The binder covers a mostly helical surface on a LysR family transcriptional regulator from Roseobacteraceae, a patch where charged and polar side chains lie beside nonpolar ones. The binder is a nanobody, with variable loops called CDR1, CDR2 and CDR3. Every structure and every change in binding described here comes from computation, and none has been measured.

Target sequence: MDITLIKTFIEVANTGSFVAARDRLFVTQSAISLRIQRLEGSLGHQLFTRSKAGAVLTAEGQQFEPYALSLLKVWEEARQKIQFLMAMSVRLASAHNIRSGRVWGFAGSMPYRSRCRN

Starting nanobody: QVQLVESGGGLVQAGDSLRVSCAGSGFMDDVYAMGWFRQAPGKEREFVASILIVGMTNYADSVRGRFTISRDNAESMMYLQMNSLKPEDTAVYYCAARVSFGGRVDRPENYEYWGQGTQVTVSS

Here is the predicted structure of the unmutated complex.
């Protein structure tokens, strides 16, 4: 599962148009169609009905949308937290020459270093 | 319970820039999308721009390239930077927030929470 498929799904759902999603994502029409087809194949259901008027979510697409948003939200939060931890490690290393220790995450259940126990 | 308060409206000349702001409070963690809508006298409320919590944006064709929506999740703020303003941009600008799913971001009926609006007037 590629997060790009999820972003493409949300863009089509939010605009109601494969053309608008193509223009917003700066890709070809065939790339948009392929991404949606791959996502539909992975889920085993069609997510859009395609018509002259545009793209409309199927019942399955409507049920998937909140999960798609949650996946993106979790992905972006994880990326931001990893970037923050790396920025803090650089600042600590600069401030303390090279004697800085390992930097743990900000919560006990933080994904990377905390998972050794869970 | 989401509460929204707009600010930054005013009177400007055609061609000027103006930034309007929306301050959110309450259960903002439940908000998946925020948007700006506007309503001129005697007209229906129309979509201007939207931004998802993950940063994806959408714009009405009439403002694309001139307006920029942005969001500061840490401060629960949303902004609309309006450049190259025209007299037809004159309207009350409303901040809106959406916690429900399903459907397009350019439909007012898909937003559950609304501010009171801020007047933007562009003189010719």
């Amino acid at each position: 599962m590629d997060i790009t498929l999820i972003k493409t799904f949300i863009e089509v759902a939010n605009t109601g148009s494969f053309v608008a999603a193509r223009d917003r994502l700066f890709v070809t029409q065939s790339a948009i169609s392929l991404r949606i087809q791959r996502l539909e194949g992975s889920l085993g259901h069609q997510l859009f009905t395609r018509s002259k008027a545009g793209a409309v979510l199927t019942a399955e697409g409507q049920q998937f949308e909140p999960y798609a948003l949650s996946l993106l939200k979790v992905w972006e939060e994880a990326r931001q937290k990893i970037q923050f931890l790396m920025a803090m490690s650089v600042r600590l290393a600069s401030a303390h020459n090279i004697r800085s220790g390992r930097v743990w995450g900000f919560a006990g259940s933080m994904p990377y270093r905390s998972r050794c126990r869970n | 319970q989401v509460q929204l308060v707009e600010s930054g409206g005013g009177l400007v000349q055609a061609g000027d820039s103006l930034r309007v702001s929306c301050a959110g409070s309450g259960f903002m963690d439940d908000v998946y999308a925020m948007g700006w809508f506007r309503q001129a006298p005697g007209k229906e409320r129309e979509f201007v721009a939207s931004i998802l919590i993950v940063g994806m944006t959408n714009y009405a064709d009439s403002v694309r390239g001139r307006f920029t929506i942005s969001r500061d999740n840490a401060e629960s703020m949303m902004y609309l930077q309006m450049n190259s303003l025209k007299p037809e941009d004159t309207a009350v600008y409303y901040c809106a927030a959406r916690v429900s799913f399903g459907g397009r971001v350019d439909r007012p009926e898909n937003y559950e929470y609304w501010g009171q609006g801020t007047q933007v007037t562009v003189s010719s």

Residues are numbered sequentially along each chain, without an antibody numbering scheme. Each round makes a replacement in the template, the best design so far, and compares the two.

## Round 1: I53V

The binder's I53, in CDR2, only grazes the target's K73. Would I53V strengthen the grip?

Prediction: No, binding stays roughly where it was. Valine makes no lasting contact, and so marginal a touch probably contributes little. The starting design remains the template.

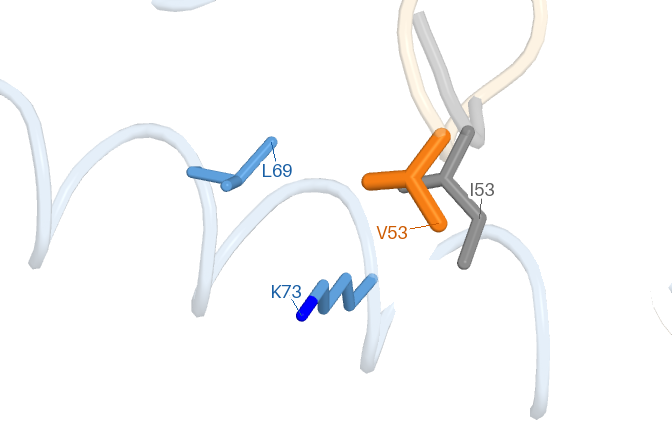
I53V beside the target's L69 and K73, with the old side chain gray, the new one orange and target residues blue. Throughout, dashed lines are the polar contacts of just the one model drawn; the discussion ignores those that don't recur across predictions.

## Round 2: V54Y

Next door, V54 rests against the target's L72 and K73. How does V54Y compare with the template in affinity?

Prediction: It falls short. The variant cannot be placed on the target with confidence. A small branched side chain may suit this helix face, where a large ring could be hard to accommodate.

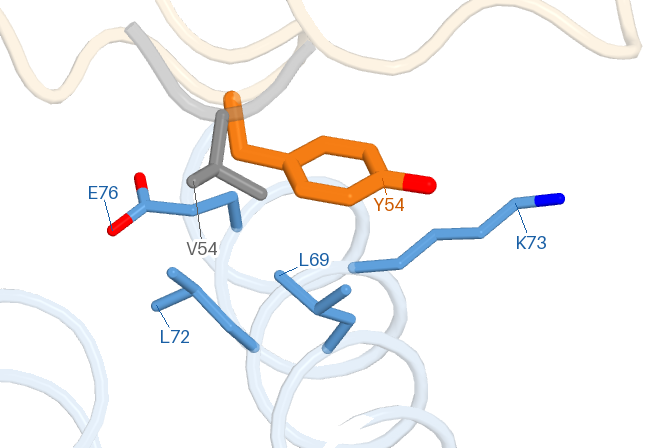
V54Y with the target's L69, L72, K73 and E76.

## Round 3: G103K

In CDR3, the backbone of G103 hydrogen-bonds to the target's E65. Which binds more tightly, G103K or the template?

Prediction: The template does. No reliable pose emerges for the variant. Lysine might seem a natural partner for glutamate, but glycine allows backbone shapes that other residues resist, and the loop may need one.

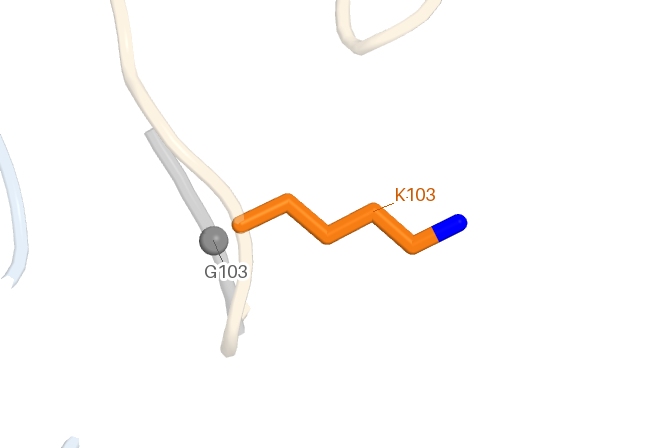
G103K, with no target residue near enough to draw.

## Round 4: M56Y

M56, in CDR2, lies against the target's I10 and E11. What does M56Y do to binding?

Prediction: Binding becomes weaker, and the variant's position on the target is uncertain. Flexible methionine can mold itself to a surface, which a rigid, broader ring probably does less well here.

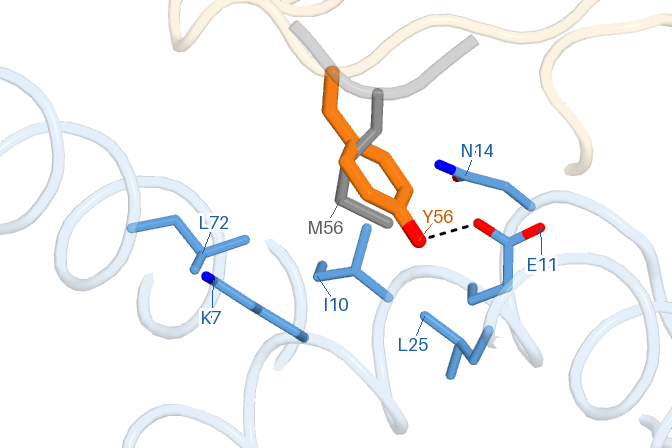
M56Y among the target's K7, I10, E11, N14, L25 and L72.

## Round 5: N58H

N58, also in CDR2, brushes the target's E11, N14, T15 and R24. Would N58H tighten the binder's hold?

Prediction: Yes, it strengthens binding. Histidine hydrogen-bonds to E11 and packs against R24, while the binder's L52 gains contact with N14. A ring that offers both a polar nitrogen and a flat face seems to suit this charged patch. The N58H design becomes the template.

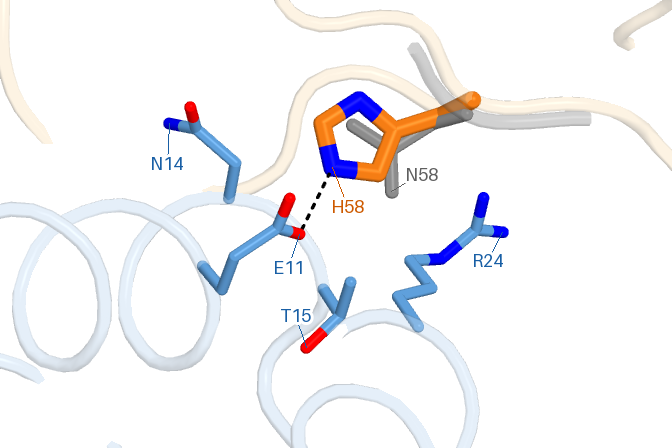
N58H with the target's E11, N14, T15 and R24.

## Round 6: I53V

In the new template, I53 has no persistent contact with the target. How does I53V compare in affinity on this background?

Prediction: It matches the template closely. Valine makes no regular contact either, so the extra carbon of isoleucine again seems to matter little. I53 stays.

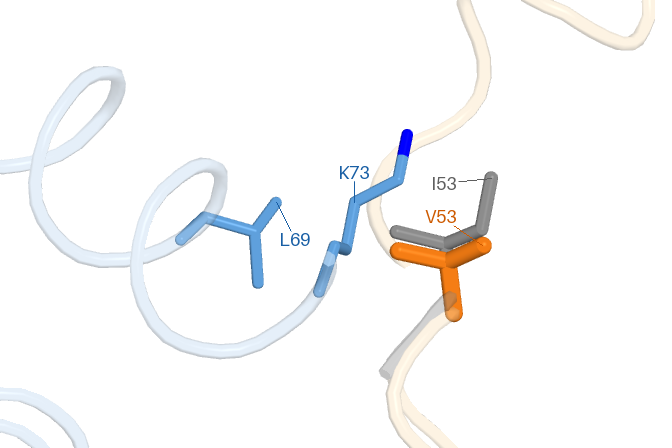
I53V near the target's L69 and K73.

## Round 7: R104N

R104, in CDR3, packs against the target's T15 and G16 and hydrogen-bonds to the backbone of T15. Between R104N and the template, which binds more tightly?

Prediction: The template, by a wide margin. The variant has no dependable pose. Asparagine is much shorter and uncharged, so it probably cannot reproduce arginine's packing and hydrogen bonding where this helix ends.

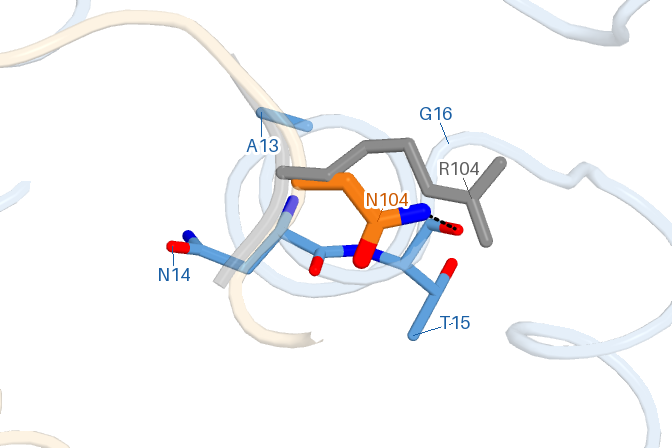
R104N with the target's A13, N14, T15 and G16.

## Round 8: D106Y

D106, further along CDR3, has no regular partner on the target. What consequence does D106Y have for binding?

Prediction: Essentially none. Yet tyrosine packs on the target's T15 and hydrogen-bonds to its backbone, and the binder's R104 gains hydrogen bonds to the backbone of the target's A53 and A55. The contacts do not explain why this brings no benefit. D106 is kept.

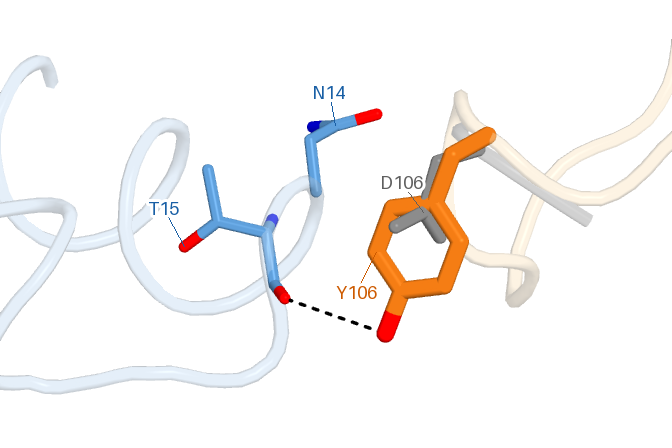
D106Y beside the target's N14 and T15.

## Round 9: F101Y

The ring of F101, in CDR3, sits against the target's E65, P66 and L69. Would F101Y improve the grip?

Prediction: No, binding is about the same. Tyrosine keeps E65 and P66 but loses L69. The shared aromatic ring probably does most of the work, with the hydroxyl adding no evident advantage. F101 remains.

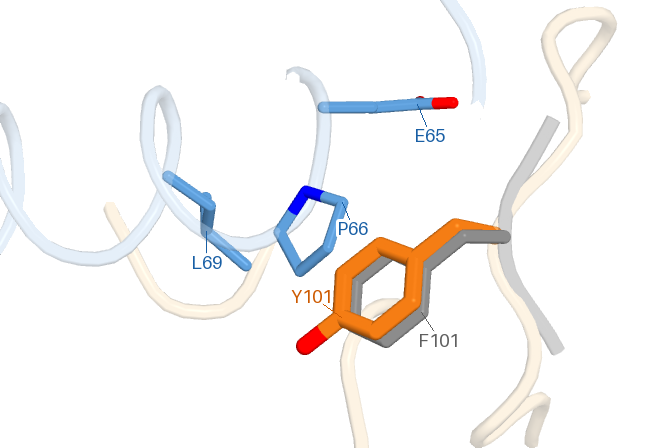
F101Y with the target's E65, P66 and L69.

## Round 10: R104Q

Return to R104, which lies on the target's T15 and G16 and hydrogen-bonds to the T15 backbone. How does the affinity of R104Q compare with the template's?

Prediction: It is lower. Glutamine preserves the packing but loses the hydrogen bond. The setback is smaller than with asparagine, which suggests that length preserves part of the interaction and arginine's charged tip supplies more.

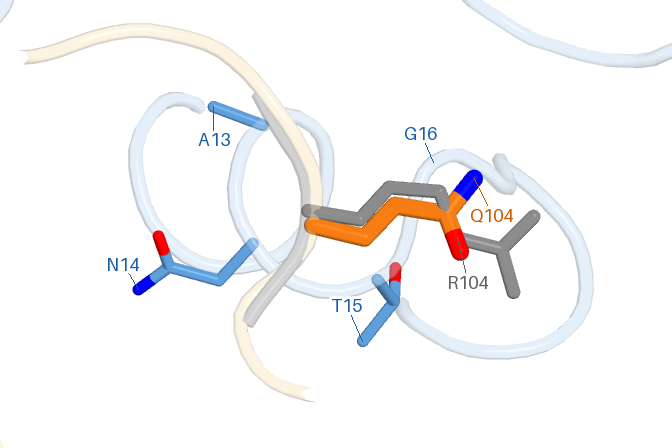
R104Q with the target's A13, N14, T15 and G16.

## Round 11: V54L

In this template, V54 nestles against the target's L69, L72 and K73. Which holds the target more tightly, V54L or the template?

Prediction: The template, and by far. The variant finds no convincing placement. Leucine is just as nonpolar, but it is longer and branches farther from the backbone. Together with the tyrosine result, this suggests a site that demands a compact shape.

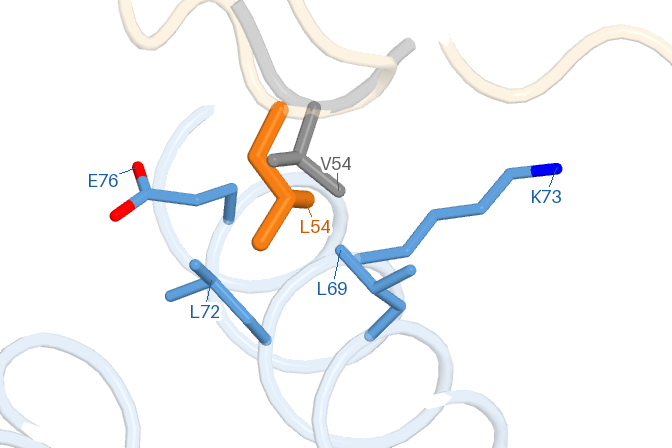
V54L laid onto the template's pose, with the target's L69, L72, K73 and E76.

## Round 12: Y32V

Y32, in CDR1, hydrogen-bonds to the target's N14 and E65 and packs against L69. What effect does Y32V have on binding?

Prediction: Binding is practically unchanged, although valine keeps none of those contacts reliably. The contacts cannot account for this, and it warns us that a well-connected residue need not be essential. The template keeps Y32.

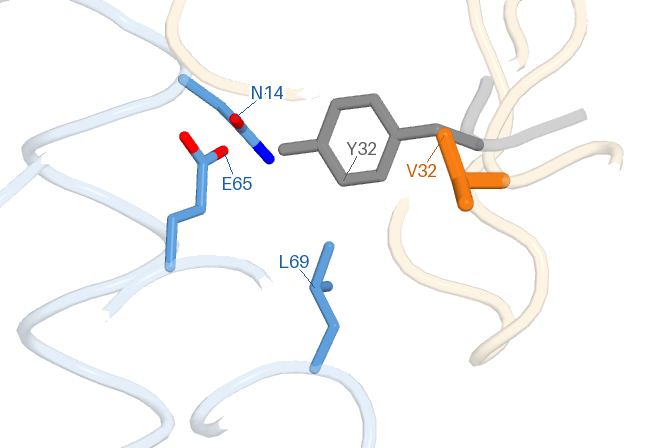
Y32V with the target's N14, E65 and L69.

## Round 13: G103W

G103 now only skims the target's A13, N14, L57 and E65. Would G103W give a firmer grip?

Prediction: No, it weakens the grip greatly, and no trustworthy pose is found. Lysine and tryptophan differ widely in chemistry, yet both lose to glycine. The likely requirement is therefore small size, backbone freedom or both.

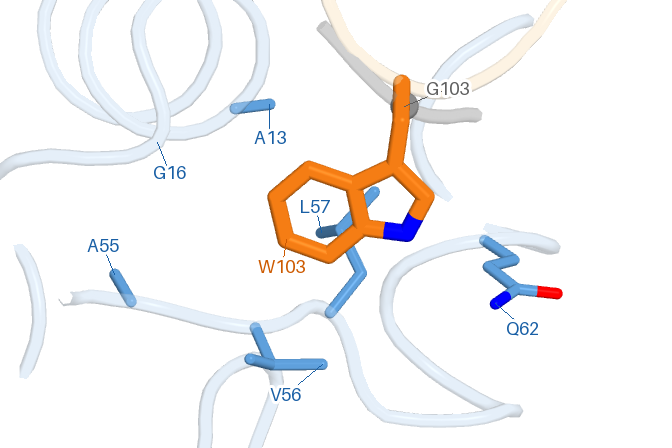
G103W among the target's A13, G16, A55, V56, L57 and Q62.

## Round 14: A33S

A33, in CDR1, makes no sustained contact with the target. How does A33S measure up to the template in affinity?

Prediction: It outperforms the template by a large margin. Serine has no sustained contact either, but other binder residues gain some: Y32 packs on the target's E65, M56 reaches K7, and R98 hydrogen-bonds to N14. The effect appears indirect, perhaps because the hydroxyl helps position the neighboring loops. A33S joins N58H in the template.

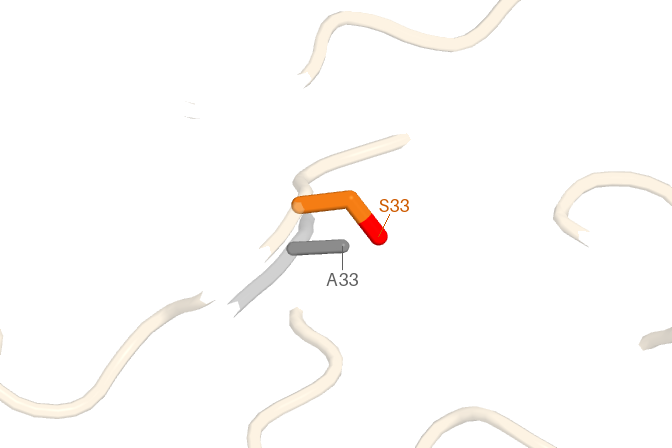
A33S, with no target residue close enough to show.

## Round 15: D30K

D30, also in CDR1, forms no stable contact with the target. Which is the tighter binder, D30K or the template?

Prediction: Neither; they look equivalent. Lysine finds no partner, so the reversed charge probably lies too far from the interface to matter. D30 is retained.

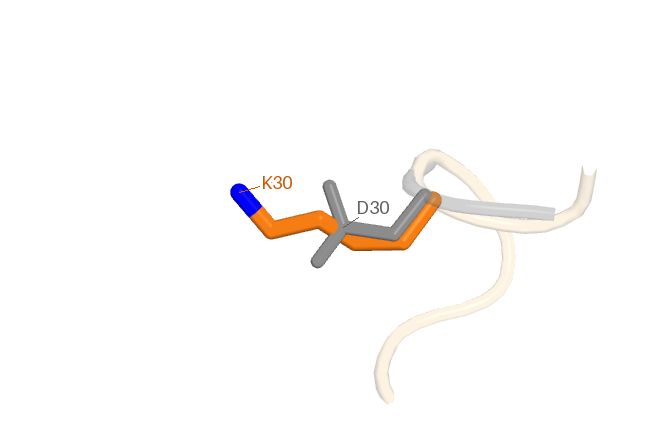
D30K, with no target residue within drawing range.

## Round 16: V105N

V105, in CDR3, packs against the target's N14, and their backbones share a hydrogen bond. What follows for binding from V105N?

Prediction: Binding becomes weaker. Asparagine keeps both the packing and the backbone bond, so the contacts alone do not explain the loss. Valine's nonpolar, branched side chain may fit better or steady the loop. V105 stays.

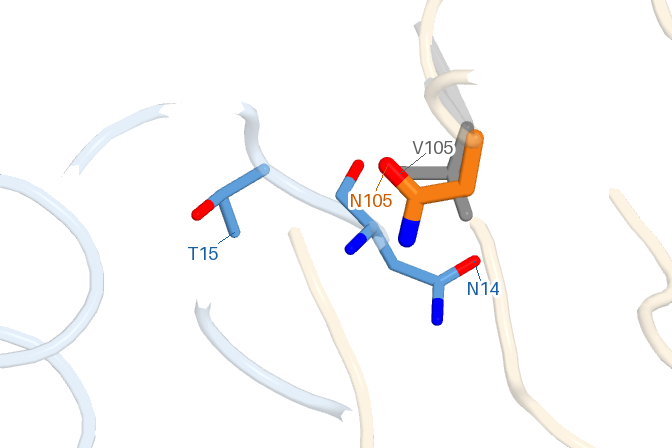
V105N beside the target's N14 and T15.

## What this target wants from a binder

The best design carries N58H + A33S. It is predicted to bind far better than the starting nanobody, and its interface is modelled with confidence.

Final sequence: QVQLVESGGGLVQAGDSLRVSCAGSGFMDDVYSMGWFRQAPGKEREFVASILIVGMTHYADSVRGRFTISRDNAESMMYLQMNSLKPEDTAVYYCAARVSFGGRVDRPENYEYWGQGTQVTVSS

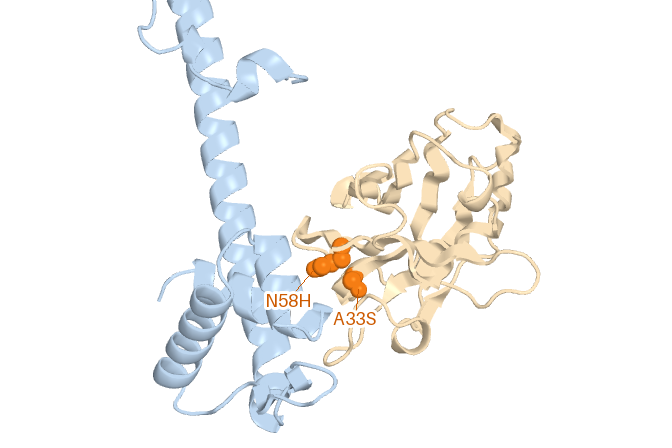
The final complex, with the target pale blue, the binder pale orange and the side chains that differ from the start as orange spheres.

In CDR2, the predictions favor compact valine at 54 against the target's L69, L72 and K73, flexible methionine at 56 against K7, I10 and E11, and histidine at 58 between E11 and R24. In CDR1, they favor serine at 33, apparently for its influence on other residues.

In CDR3, they favor glycine at 103, long, charged arginine at 104 over the target's T15 and G16, and valine at 105 against N14. Either phenylalanine or tyrosine serves at 101, beside E65 and P66. The binder's L52 and R98 also engage the target's N14, and the G102 backbone bonds to E65, though none of these residues is varied here.

The replacements tried at binder positions 30, 32, 53 and 106 leave predicted binding about the same, even when contacts appear or vanish. What the predictions advise against is extra bulk at 54, a rigid ring at 56, a large side chain at 103, a shorter neutral one at 104 and a polar amide at 105.